# Mutating a minibinder against a TfoX/Sxy family protein

Target, a TfoX/Sxy family protein from Pseudomonadota: MLVSVDYLAYVIEQLASLGHVSSRRMFGGVGLYADGLFFAILDGDSLYFKTDASNRGDYEQRGSKPFCPFPDKPTMVMNYHDVPADLLDEADELCCWARKSVAVAWAASKKKSATPRRKKSTPAVPSKKVSKKVSKKRLKRS

Starting minibinder, 73 residues: LLTLNQFEDYLADPRSYRQALDNLVRDHEAIVRGRGVSEYQIELNRLMVEMFLREYPEYREEWERARRRIEAQ

The predicted pose of the binder on its target:
């Protein structure tokens, strides 16, 4: 469904704290990328974020529905869920939900790598929950 | 057989459109031969082909040629 220029611009503006968001025509609407990771779909006046078991509950609790790219086939859905309209105007909360969807996209991209770099166990973190020890504040030298 | 999740991955990266087309052709062949392909998967394949050709209309002739070849068997 057609996505207006104004709607696309507003969504990107609301996602500004996510960092670099780019857009491209996809799935009959507009797809959004963060650091090359496809995490969101705009279709008509609706916004959908990528989901999996880690974040789907947040959407279901709000009564959000999965993205159905084929209107006459309601059981053929993608792992993207309708972002509640009231979240769109709440940029901080919107970006919180968006960051989870970017993480979902990253996890999915690593599973499809033919020669995985083991991003989910090895690189920066021998420890499990203290991953920040190496990521950001870890001093950049290594 | 492609799932919607796998199809989204191919379409999300323009450099993988060939892989998407090749998989749609392979899956169409499996459907024509009727080897354990569910009604859901048959309809999904048809819809994914429609979506692919909307995004990449320049490949319509290649798809039609492959489809006709498969169905002539």
């Amino acid at each position: 469904m057609l996505v207006s220029v104004d709607y696309l611009a507003y969504v990107i503006e609301q996602l500004a704290s996510l960092g670099h968001v780019s857009s491209r025509r996809m799935f009959g609407g507009v797809g959004l990328y963060a650091d090359g990771l496809f995490f969101a779909i705009l279709d008509g006046d609706s916004l959908y974020f990528k989901t999996d078991a880690s974040n789907r509950g947040d959407y279901e609790q709000r009564g959000s529905k999965p993205f159905c790219p084929f209107p006459d086939k309601p059981t053929m859905v993608m792992n993207y869920h309708d972002v509640p309209a009231d979240l769109l105007d709440e940029a901080d909360e919107l970006c919180c939900w968006a960051r989870k969807s970017v993480a979902v996209a990253w996890a999915a991209s690593k599973k499809k790598s033919a020669t995985p770099r083991r991003k989910k166990s090895t690189p920066a973190v021998p420890s499990k929950k203290v991953s920040k020890k190496v990521s950001k504040k870890r001093l950049k030298r290594s | 057989l492609l799932t919607l999740n796998q199809f989204e991955d191919y379409l999300a990266d323009p450099r993988s459109y060939r892989q998407a087309l090749d998989n749609l052709v392979r899956d169409h062949e499996a459907i024509v031969r009727g080897r354990g392909v569910s009604e859901y998967q048959i309809e999904l394949n048809r819809l994914m082909v429609e979506m692919f050709l909307r995004e990449y209309p320049e490949y319509r002739e290649e798809w039609e040629r492959a489809r006709r070849r498969i169905e002539a068997q």

The site combines the target's hydrophobic Phe27, Phe38, Phe70, Met76 and Met78 with basic residues such as Arg24, Arg25 and Lys50. The binder meets it mainly through helices 1 and 3. All structures and outcomes here are computed; nothing is measured. Each trial mutates the current lead, the best design so far, and is compared with it.

## Trial 1: alanine 12 to leucine, tyrosine 40 to tryptophan

With these mutations, the binder is expected to bind far less tightly. Ala12 in helix 1 meets target Tyr33 and Phe38, while Tyr40 in helix 3 rests on target Met76. The variant has no reliable placement. Added bulk at either position could be responsible.

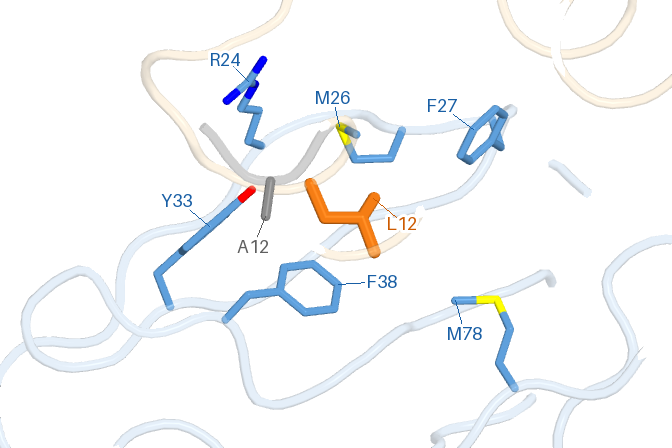
Alanine 12 to leucine, with the old side chain gray, the new one orange and target residues, including Tyr33 and Phe38, blue. Throughout, dashed lines are the polar contacts of just the one model drawn; the text counts only contacts that most of the models share.

## Trial 2: arginine 26 to glutamate, leucine 47 to alanine

With this pair, the model suggests, the binder may well bind more avidly. Position 26 in helix 2, previously without a steady partner, gains a salt bridge to target Arg118. In helix 3, Ala47 keeps target Phe70 and Lys73 but gives up Met76. The pose shifts, and binder Glu43 leaves target Lys73 and Met76. Better charge matching or the smaller side chain may help. Both mutations carry forward.

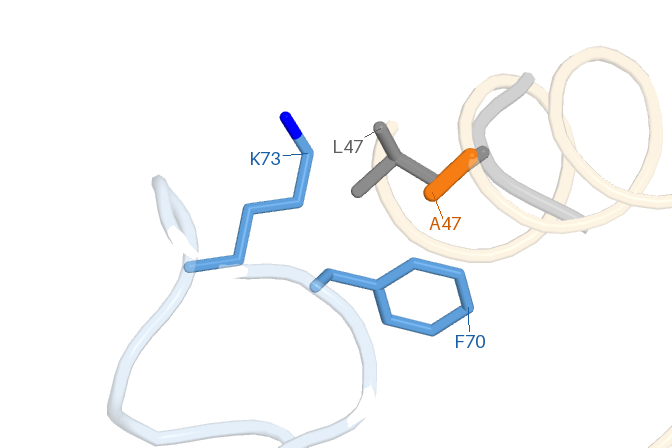
Leucine 47 to alanine beside target Phe70 and Lys73, with the old binder overlaid on the new pose.

## Trial 3: tyrosine 10 to phenylalanine

Swap in phenylalanine and the design ends up a far weaker predicted binder, with no dependable pose. Only a hydroxyl is removed, and Tyr10 in helix 1 merely grazes target Arg117 and Arg118, so the contacts do not explain the loss.

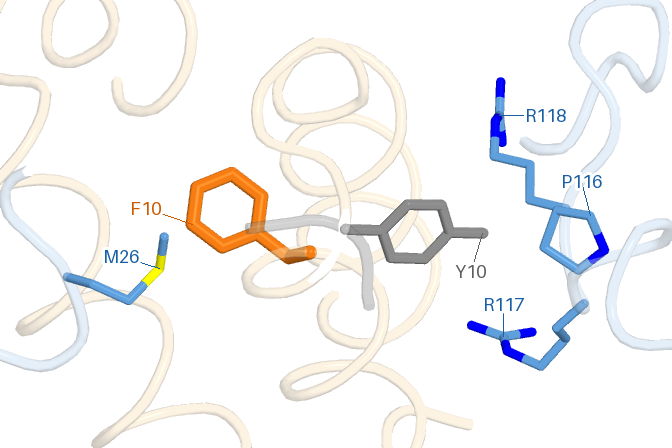
Tyrosine 10 to phenylalanine, overlaid on the earlier pose near target Arg117 and Arg118.

## Trial 4: asparagine 23 to phenylalanine, glutamate 55 to glutamine

With these mutations, the modelled complex seems more tightly bound. Position 23 in helix 2 moves its packing from target Arg118 to Arg117. Position 55 in helix 3 trades a salt bridge with target Arg25 for a hydrogen bond to its backbone and packing against Met26. Glutamine may suit this spot because its amide can both donate and accept hydrogen bonds. As the pose shifts, binder Asn5, Tyr10 and Ala12 gain contacts with target Asn79, Lys112 and Phe27, respectively. Both mutations carry forward, their contributions unresolved.

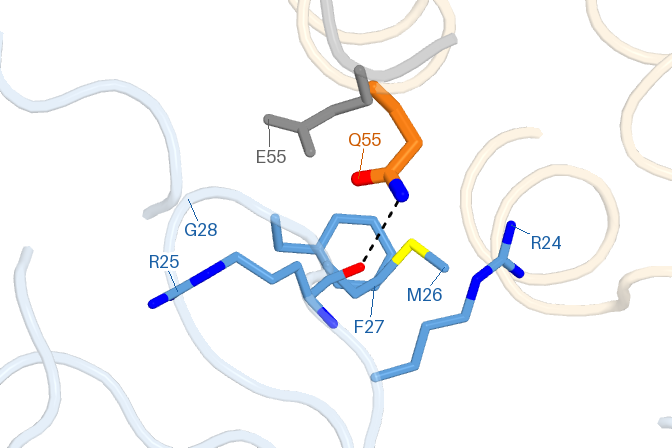
Glutamate 55 to glutamine beside target Arg25 and Met26.

## Trial 5: leucine 2 to phenylalanine, leucine 4 to isoleucine

When these mutations enter the binder, predicted affinity roughly holds. Loop position 2 loses only a faint touch with target Arg117. In helix 1, Ile4 loses target Phe70 but retains Met76, Val77 and Met78, apparently enough hydrophobic packing. The current lead stays.

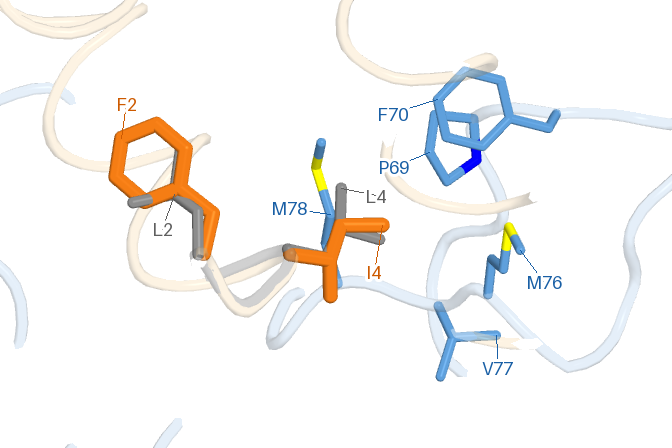
Leucine 4 to isoleucine and leucine 2 to phenylalanine, with target Met76 to Met78 and the old binder overlaid on the new pose.

## Trial 6: glutamine 6 to methionine, leucine 11 to phenylalanine

With these helix 1 mutations, the binder is expected to bind far less tightly. Gln6 has no steady partner, whereas Leu11 lies against target Met26 and Phe27. A rigid ring might crowd that spot, but the variant cannot be placed reliably and neither mutation is isolated.

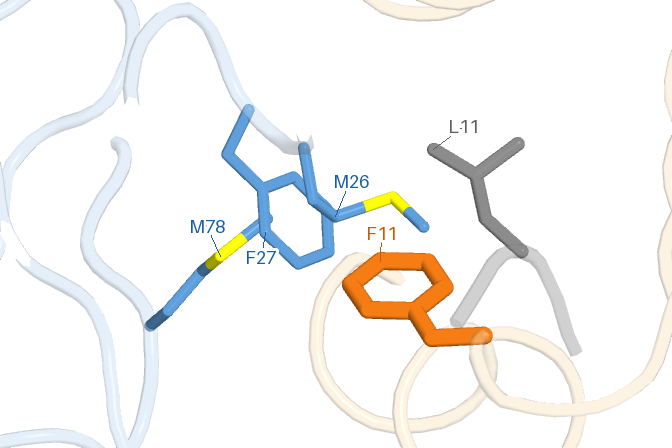
Leucine 11 to phenylalanine, overlaid on the earlier pose near target Met26 and Phe27.

## Trial 7: glutamate 8 to arginine, phenylalanine 23 to leucine

With this pair, the modelled binder may well bind far less avidly. Glu8 in helix 1 forms a salt bridge with target Lys50, and Phe23 leans on target Arg117. No convincing pose emerges. Arginine's length and positive charge may fit poorly near that lysine, though losing the ring could also matter.

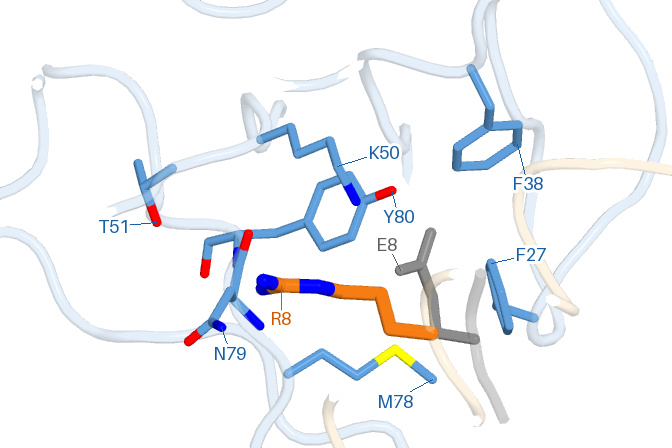
Glutamate 8 to arginine, overlaid on the earlier pose near target Lys50 and Tyr80.

## Trial 8: glutamate 8 to alanine

Swap in alanine and the design ends up a far stronger predicted binder. It surrenders the salt bridge to target Lys50 and the hydrogen bond and packing with Tyr80, yet keeps Phe27 and Met78. The pose shifts, bringing binder Asn5 against target Met78. A methyl group probably fits this hydrophobic patch without the cost of burying a charge. The variant becomes the current lead.

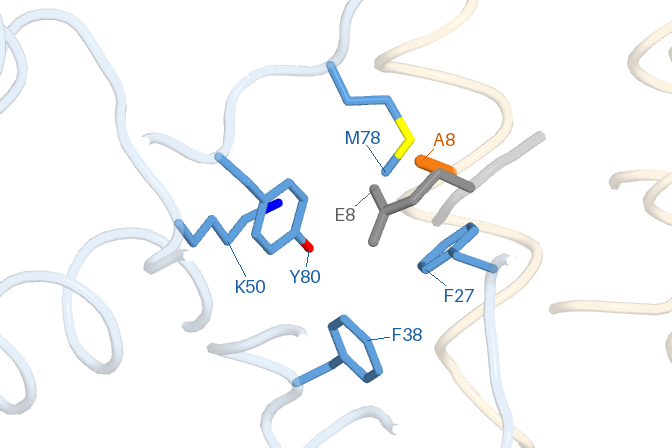
Glutamate 8 to alanine among target Phe27, Lys50, Met78 and Tyr80.

## Trial 9: asparagine 5 to phenylalanine, alanine 47 to tryptophan

With these mutations, the modelled complex seems far more loosely bound. Asn5 in helix 1 hydrogen-bonds to the backbone of target Asn79, and Ala47 sits against target Phe70. The variant lacks a trustworthy pose. Phenylalanine's side chain cannot make that bond, and tryptophan may be too large.

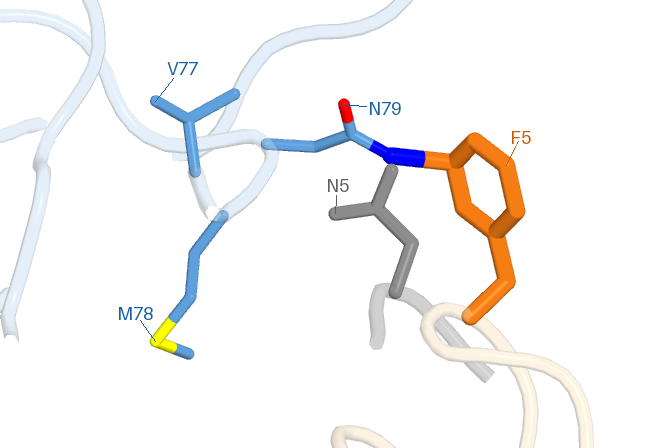
Asparagine 5 to phenylalanine beside target Met78 and Asn79.

## Trial 10: alanine 8 to asparagine, glutamine 55 to glutamate

When this pair enters the binder, predicted affinity falls sharply. Asn8 additionally reaches target Phe38 and hydrogen-bonds to Tyr80, while Glu55 bonds to the target backbone at Gly28 instead of Arg25. Binder Leu11, Ala12 and Asp13 lose target Met26, Phe27 and Lys112, respectively. The new bonds may not repay this displacement.

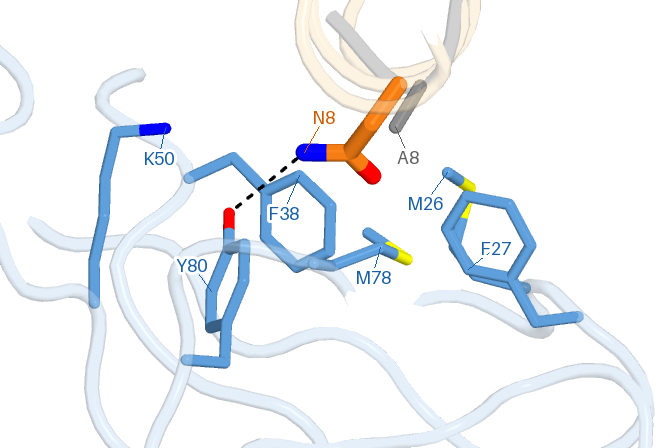
Alanine 8 to asparagine near target Phe38 and Tyr80, with the old binder overlaid on the new pose.

## Trial 11: tyrosine 10 to glutamate, alanine 12 to leucine

With these mutations, the binder is expected to bind far less tightly. Glu10 only brushes target Lys112, where tyrosine packs. Leu12 adds target Tyr80, but binder Leu4, Asn5 and Ala8 each lose some packing. As in trial 1, leucine may be too bulky here, though it is not tested alone.

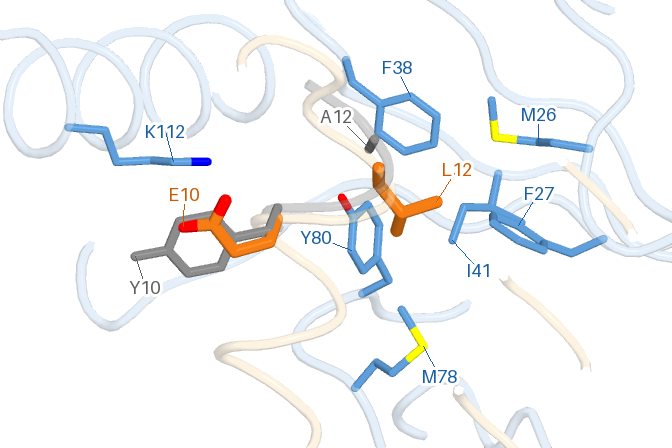
Alanine 12 to leucine and tyrosine 10 to glutamate near target Phe38, Tyr80 and Lys112, with the old binder overlaid on the new pose.

## Trial 12: glutamine 55 to valine, tyrosine 56 to glutamine

Swap in this pair and the design ends up a far weaker predicted binder. Val55 loses the hydrogen bond to target Arg25 and scarcely reaches Met26. In the adjoining loop, Tyr56 packs against and hydrogen-bonds to target Arg24, which glutamine only skims. Together, the mutations probably loosen this edge of the interface.

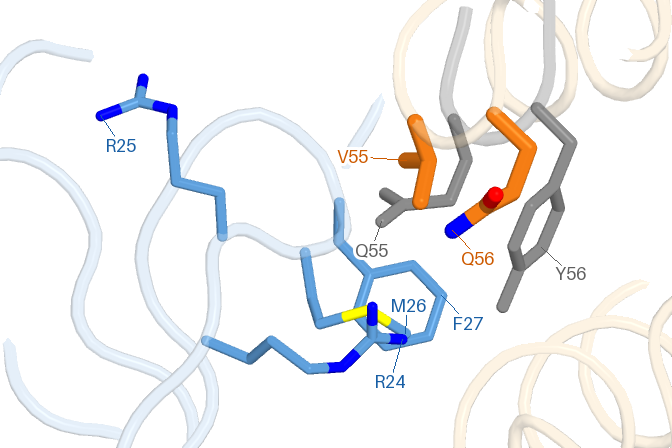
Glutamine 55 to valine and tyrosine 56 to glutamine beside target Arg24 to Phe27.

## Trial 13: alanine 8 to proline, glutamine 55 to lysine

With these mutations, the modelled complex seems far more loosely bound and has no credible pose. Proline may distort helix 1 where Ala8 meets target Phe27 and Met78. Lysine brings positive charge near target Arg25, the partner of binder Gln55.

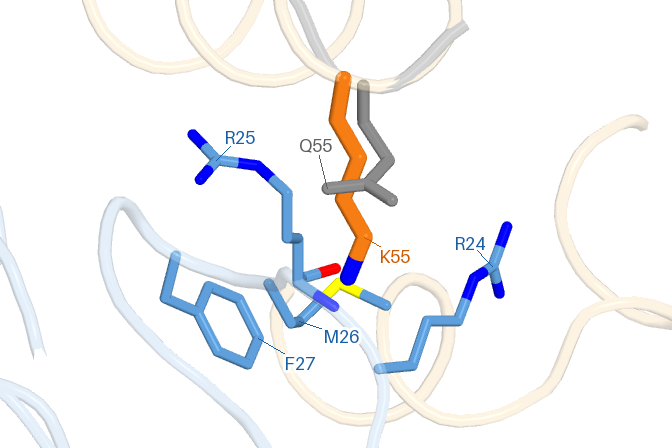
Glutamine 55 to lysine, overlaid on the earlier pose near target Arg24 and Arg25.

## Trial 14: asparagine 5 to histidine, aspartate 13 to glutamate

When these mutations enter the binder, predicted affinity falls. His5 preserves the contacts with target Met78 and Asn79 and adds a hydrogen bond to the latter. Loop residue Glu13 retains the salt bridge to target Lys112. The pose shifts, but the contacts leave the decline unexplained.

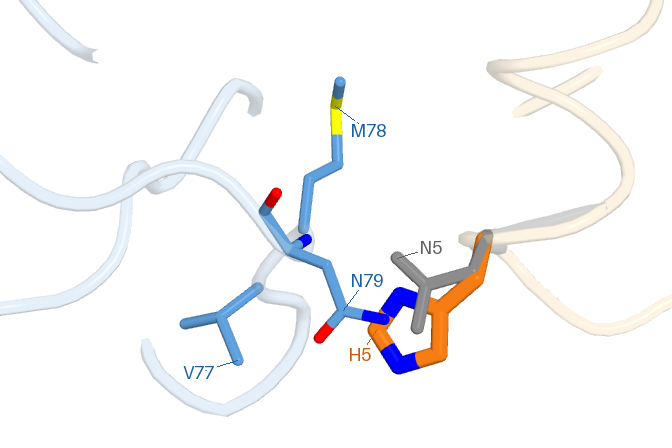
Asparagine 5 to histidine near target Met78 and Asn79, with the old binder overlaid on the new pose.

## Trial 15: leucine 4 to methionine, alanine 8 to phenylalanine

With this pair, the binder is expected to bind less tightly. Phe8 spreads onto target Met26, Phe38, Ile41 and Tyr80. Met4, however, loses target Pro69, Phe70, Met76 and Val77, and binder Leu11 and Ala12 also lose packing. The ring may gain its contacts at its neighbours' expense.

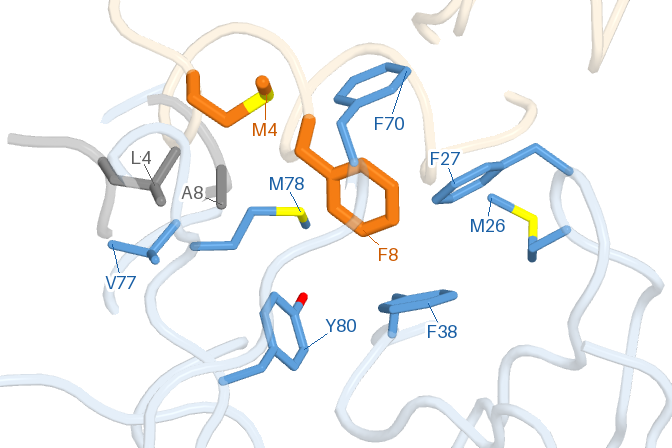
Alanine 8 to phenylalanine and leucine 4 to methionine among target Phe27, Phe38 and Met78.

## Trial 16: proline 14 to asparagine, glutamine 55 to glutamate

With these mutations, the modelled binder may well bind less avidly. Loop position 14 stays peripheral, grazing target Arg24 instead of Tyr33. Glu55 keeps target Met26 but bonds to the backbone of Phe27 and Gly28 rather than Arg25. This fits a preference for glutamine, although losing proline's rigidity could contribute.

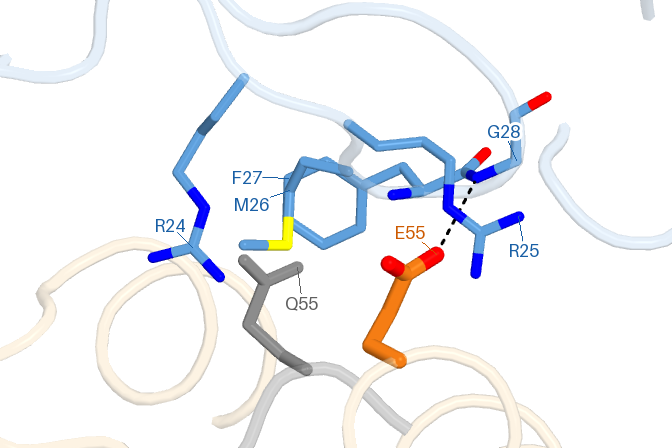
Glutamine 55 to glutamate beside target Arg25 to Gly28.

## Trial 17: phenylalanine 23 to glutamine, glutamine 55 to isoleucine

Swap in this pair and the design ends up a far weaker predicted binder. Gln23 lets go of target Arg117 and Arg118. Ile55, whose side chain cannot hydrogen-bond, leaves target Arg25 and Met26 and only brushes Phe27. Either loss could account for the drop.

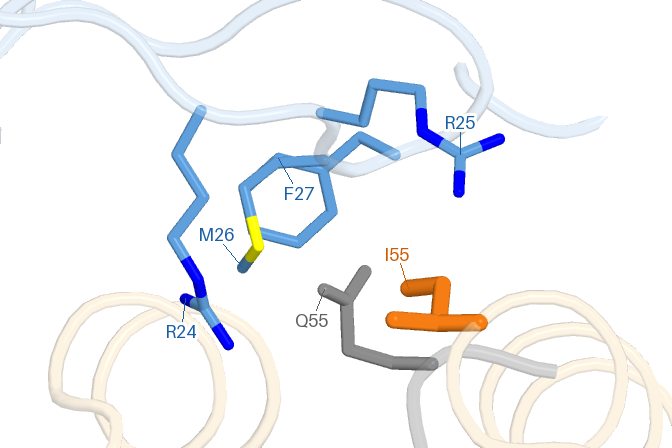
Glutamine 55 to isoleucine beside target Arg25, Met26 and Phe27.

## Trial 18: phenylalanine 23 to tyrosine, arginine 65 to lysine

With these mutations, the modelled complex seems about as tightly bound. Tyr23 keeps target Arg117 and Arg118 and adds a hydrogen bond to the former's backbone, without evident benefit. Position 65 in helix 4 has no steady partner either way. The current lead stays.

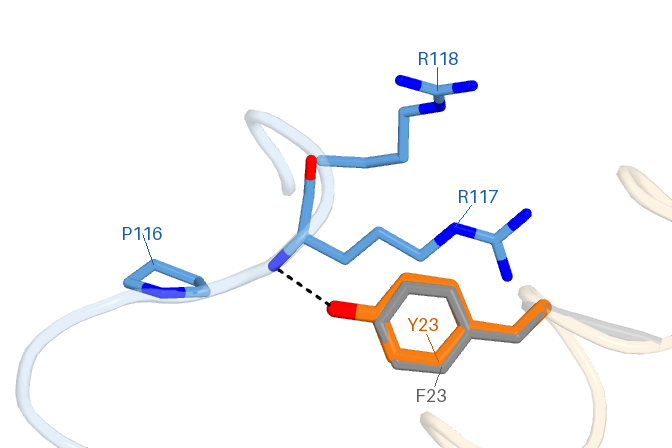
Phenylalanine 23 to tyrosine near target Arg117 and Arg118, with the old binder overlaid on the new pose.

## Trial 19: leucine 1 to tyrosine

When tyrosine takes the binder's first position, predicted affinity roughly holds. Leu1 hardly reaches target Arg117 and Tyr1 makes no lasting contact, suggesting that this terminus contributes little. The mutation is not kept.

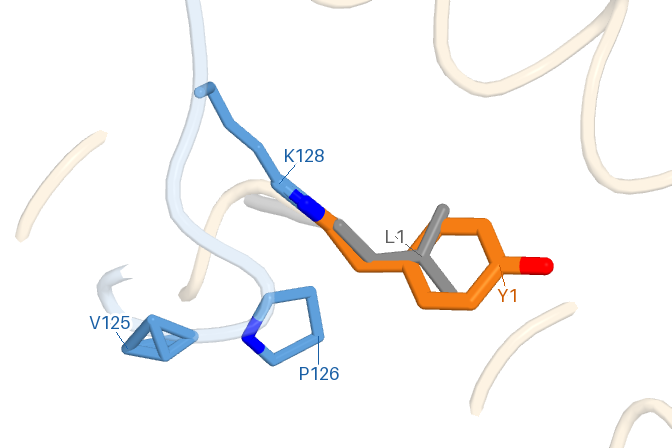
Leucine 1 to tyrosine, with target Val125, Pro126 and Lys128 and the old binder overlaid on the new pose.

## The final design

The best design comes from trial 8 and is predicted to bind far more tightly than the start, with a confidently modelled interface. It carries glutamate 8 to alanine, asparagine 23 to phenylalanine, arginine 26 to glutamate, leucine 47 to alanine and glutamate 55 to glutamine.

Final sequence: LLTLNQFADYLADPRSYRQALDFLVEDHEAIVRGRGVSEYQIELNRAMVEMFLRQYPEYREEWERARRRIEAQ

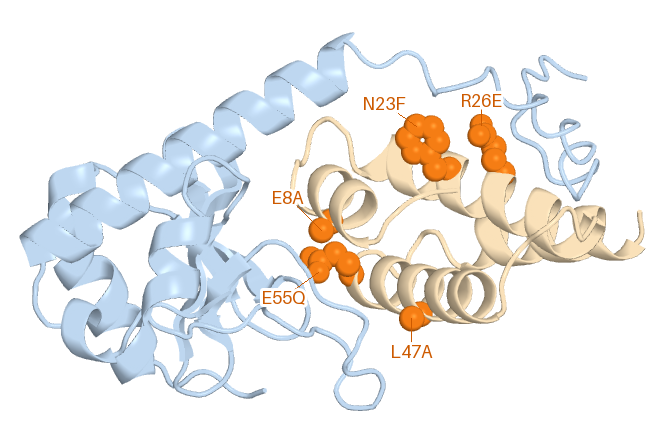
The final complex, with the target pale blue, the binder pale orange and side chains that differ from the start as orange spheres.

## What this target wants

The predictions favor a compact hydrophobic face on helix 1, with Leu4, Ala8, Leu11 and Ala12 covering the patch around target Phe27 and Met78. Alanine at 8 has the clearest support, since it helps on its own. In helix 3, Tyr40, Leu44, Ala47 and Met51 extend the packing over target Phe70 and Met76.

Around this core, they favor neutral amides at binder positions 5 and 55 that bond to the target backbone, and aromatic rings against basic residues: binder Tyr10, Phe23 (or tyrosine) and Tyr56 meet target Lys112, Arg117 and Arg24, respectively. Binder Asp9 and Asp13 pair with target Lys50 and Lys112.

The predictions argue against removing the hydroxyl of binder Tyr10. More tentatively, because the evidence comes from paired mutations, they disfavor added bulk at 8, 11, 12 and 47, proline at 8, and charged or purely hydrophobic side chains at 55. Extra contacts at one position appear to be a poor trade when the rest of helix 1 loses its packing.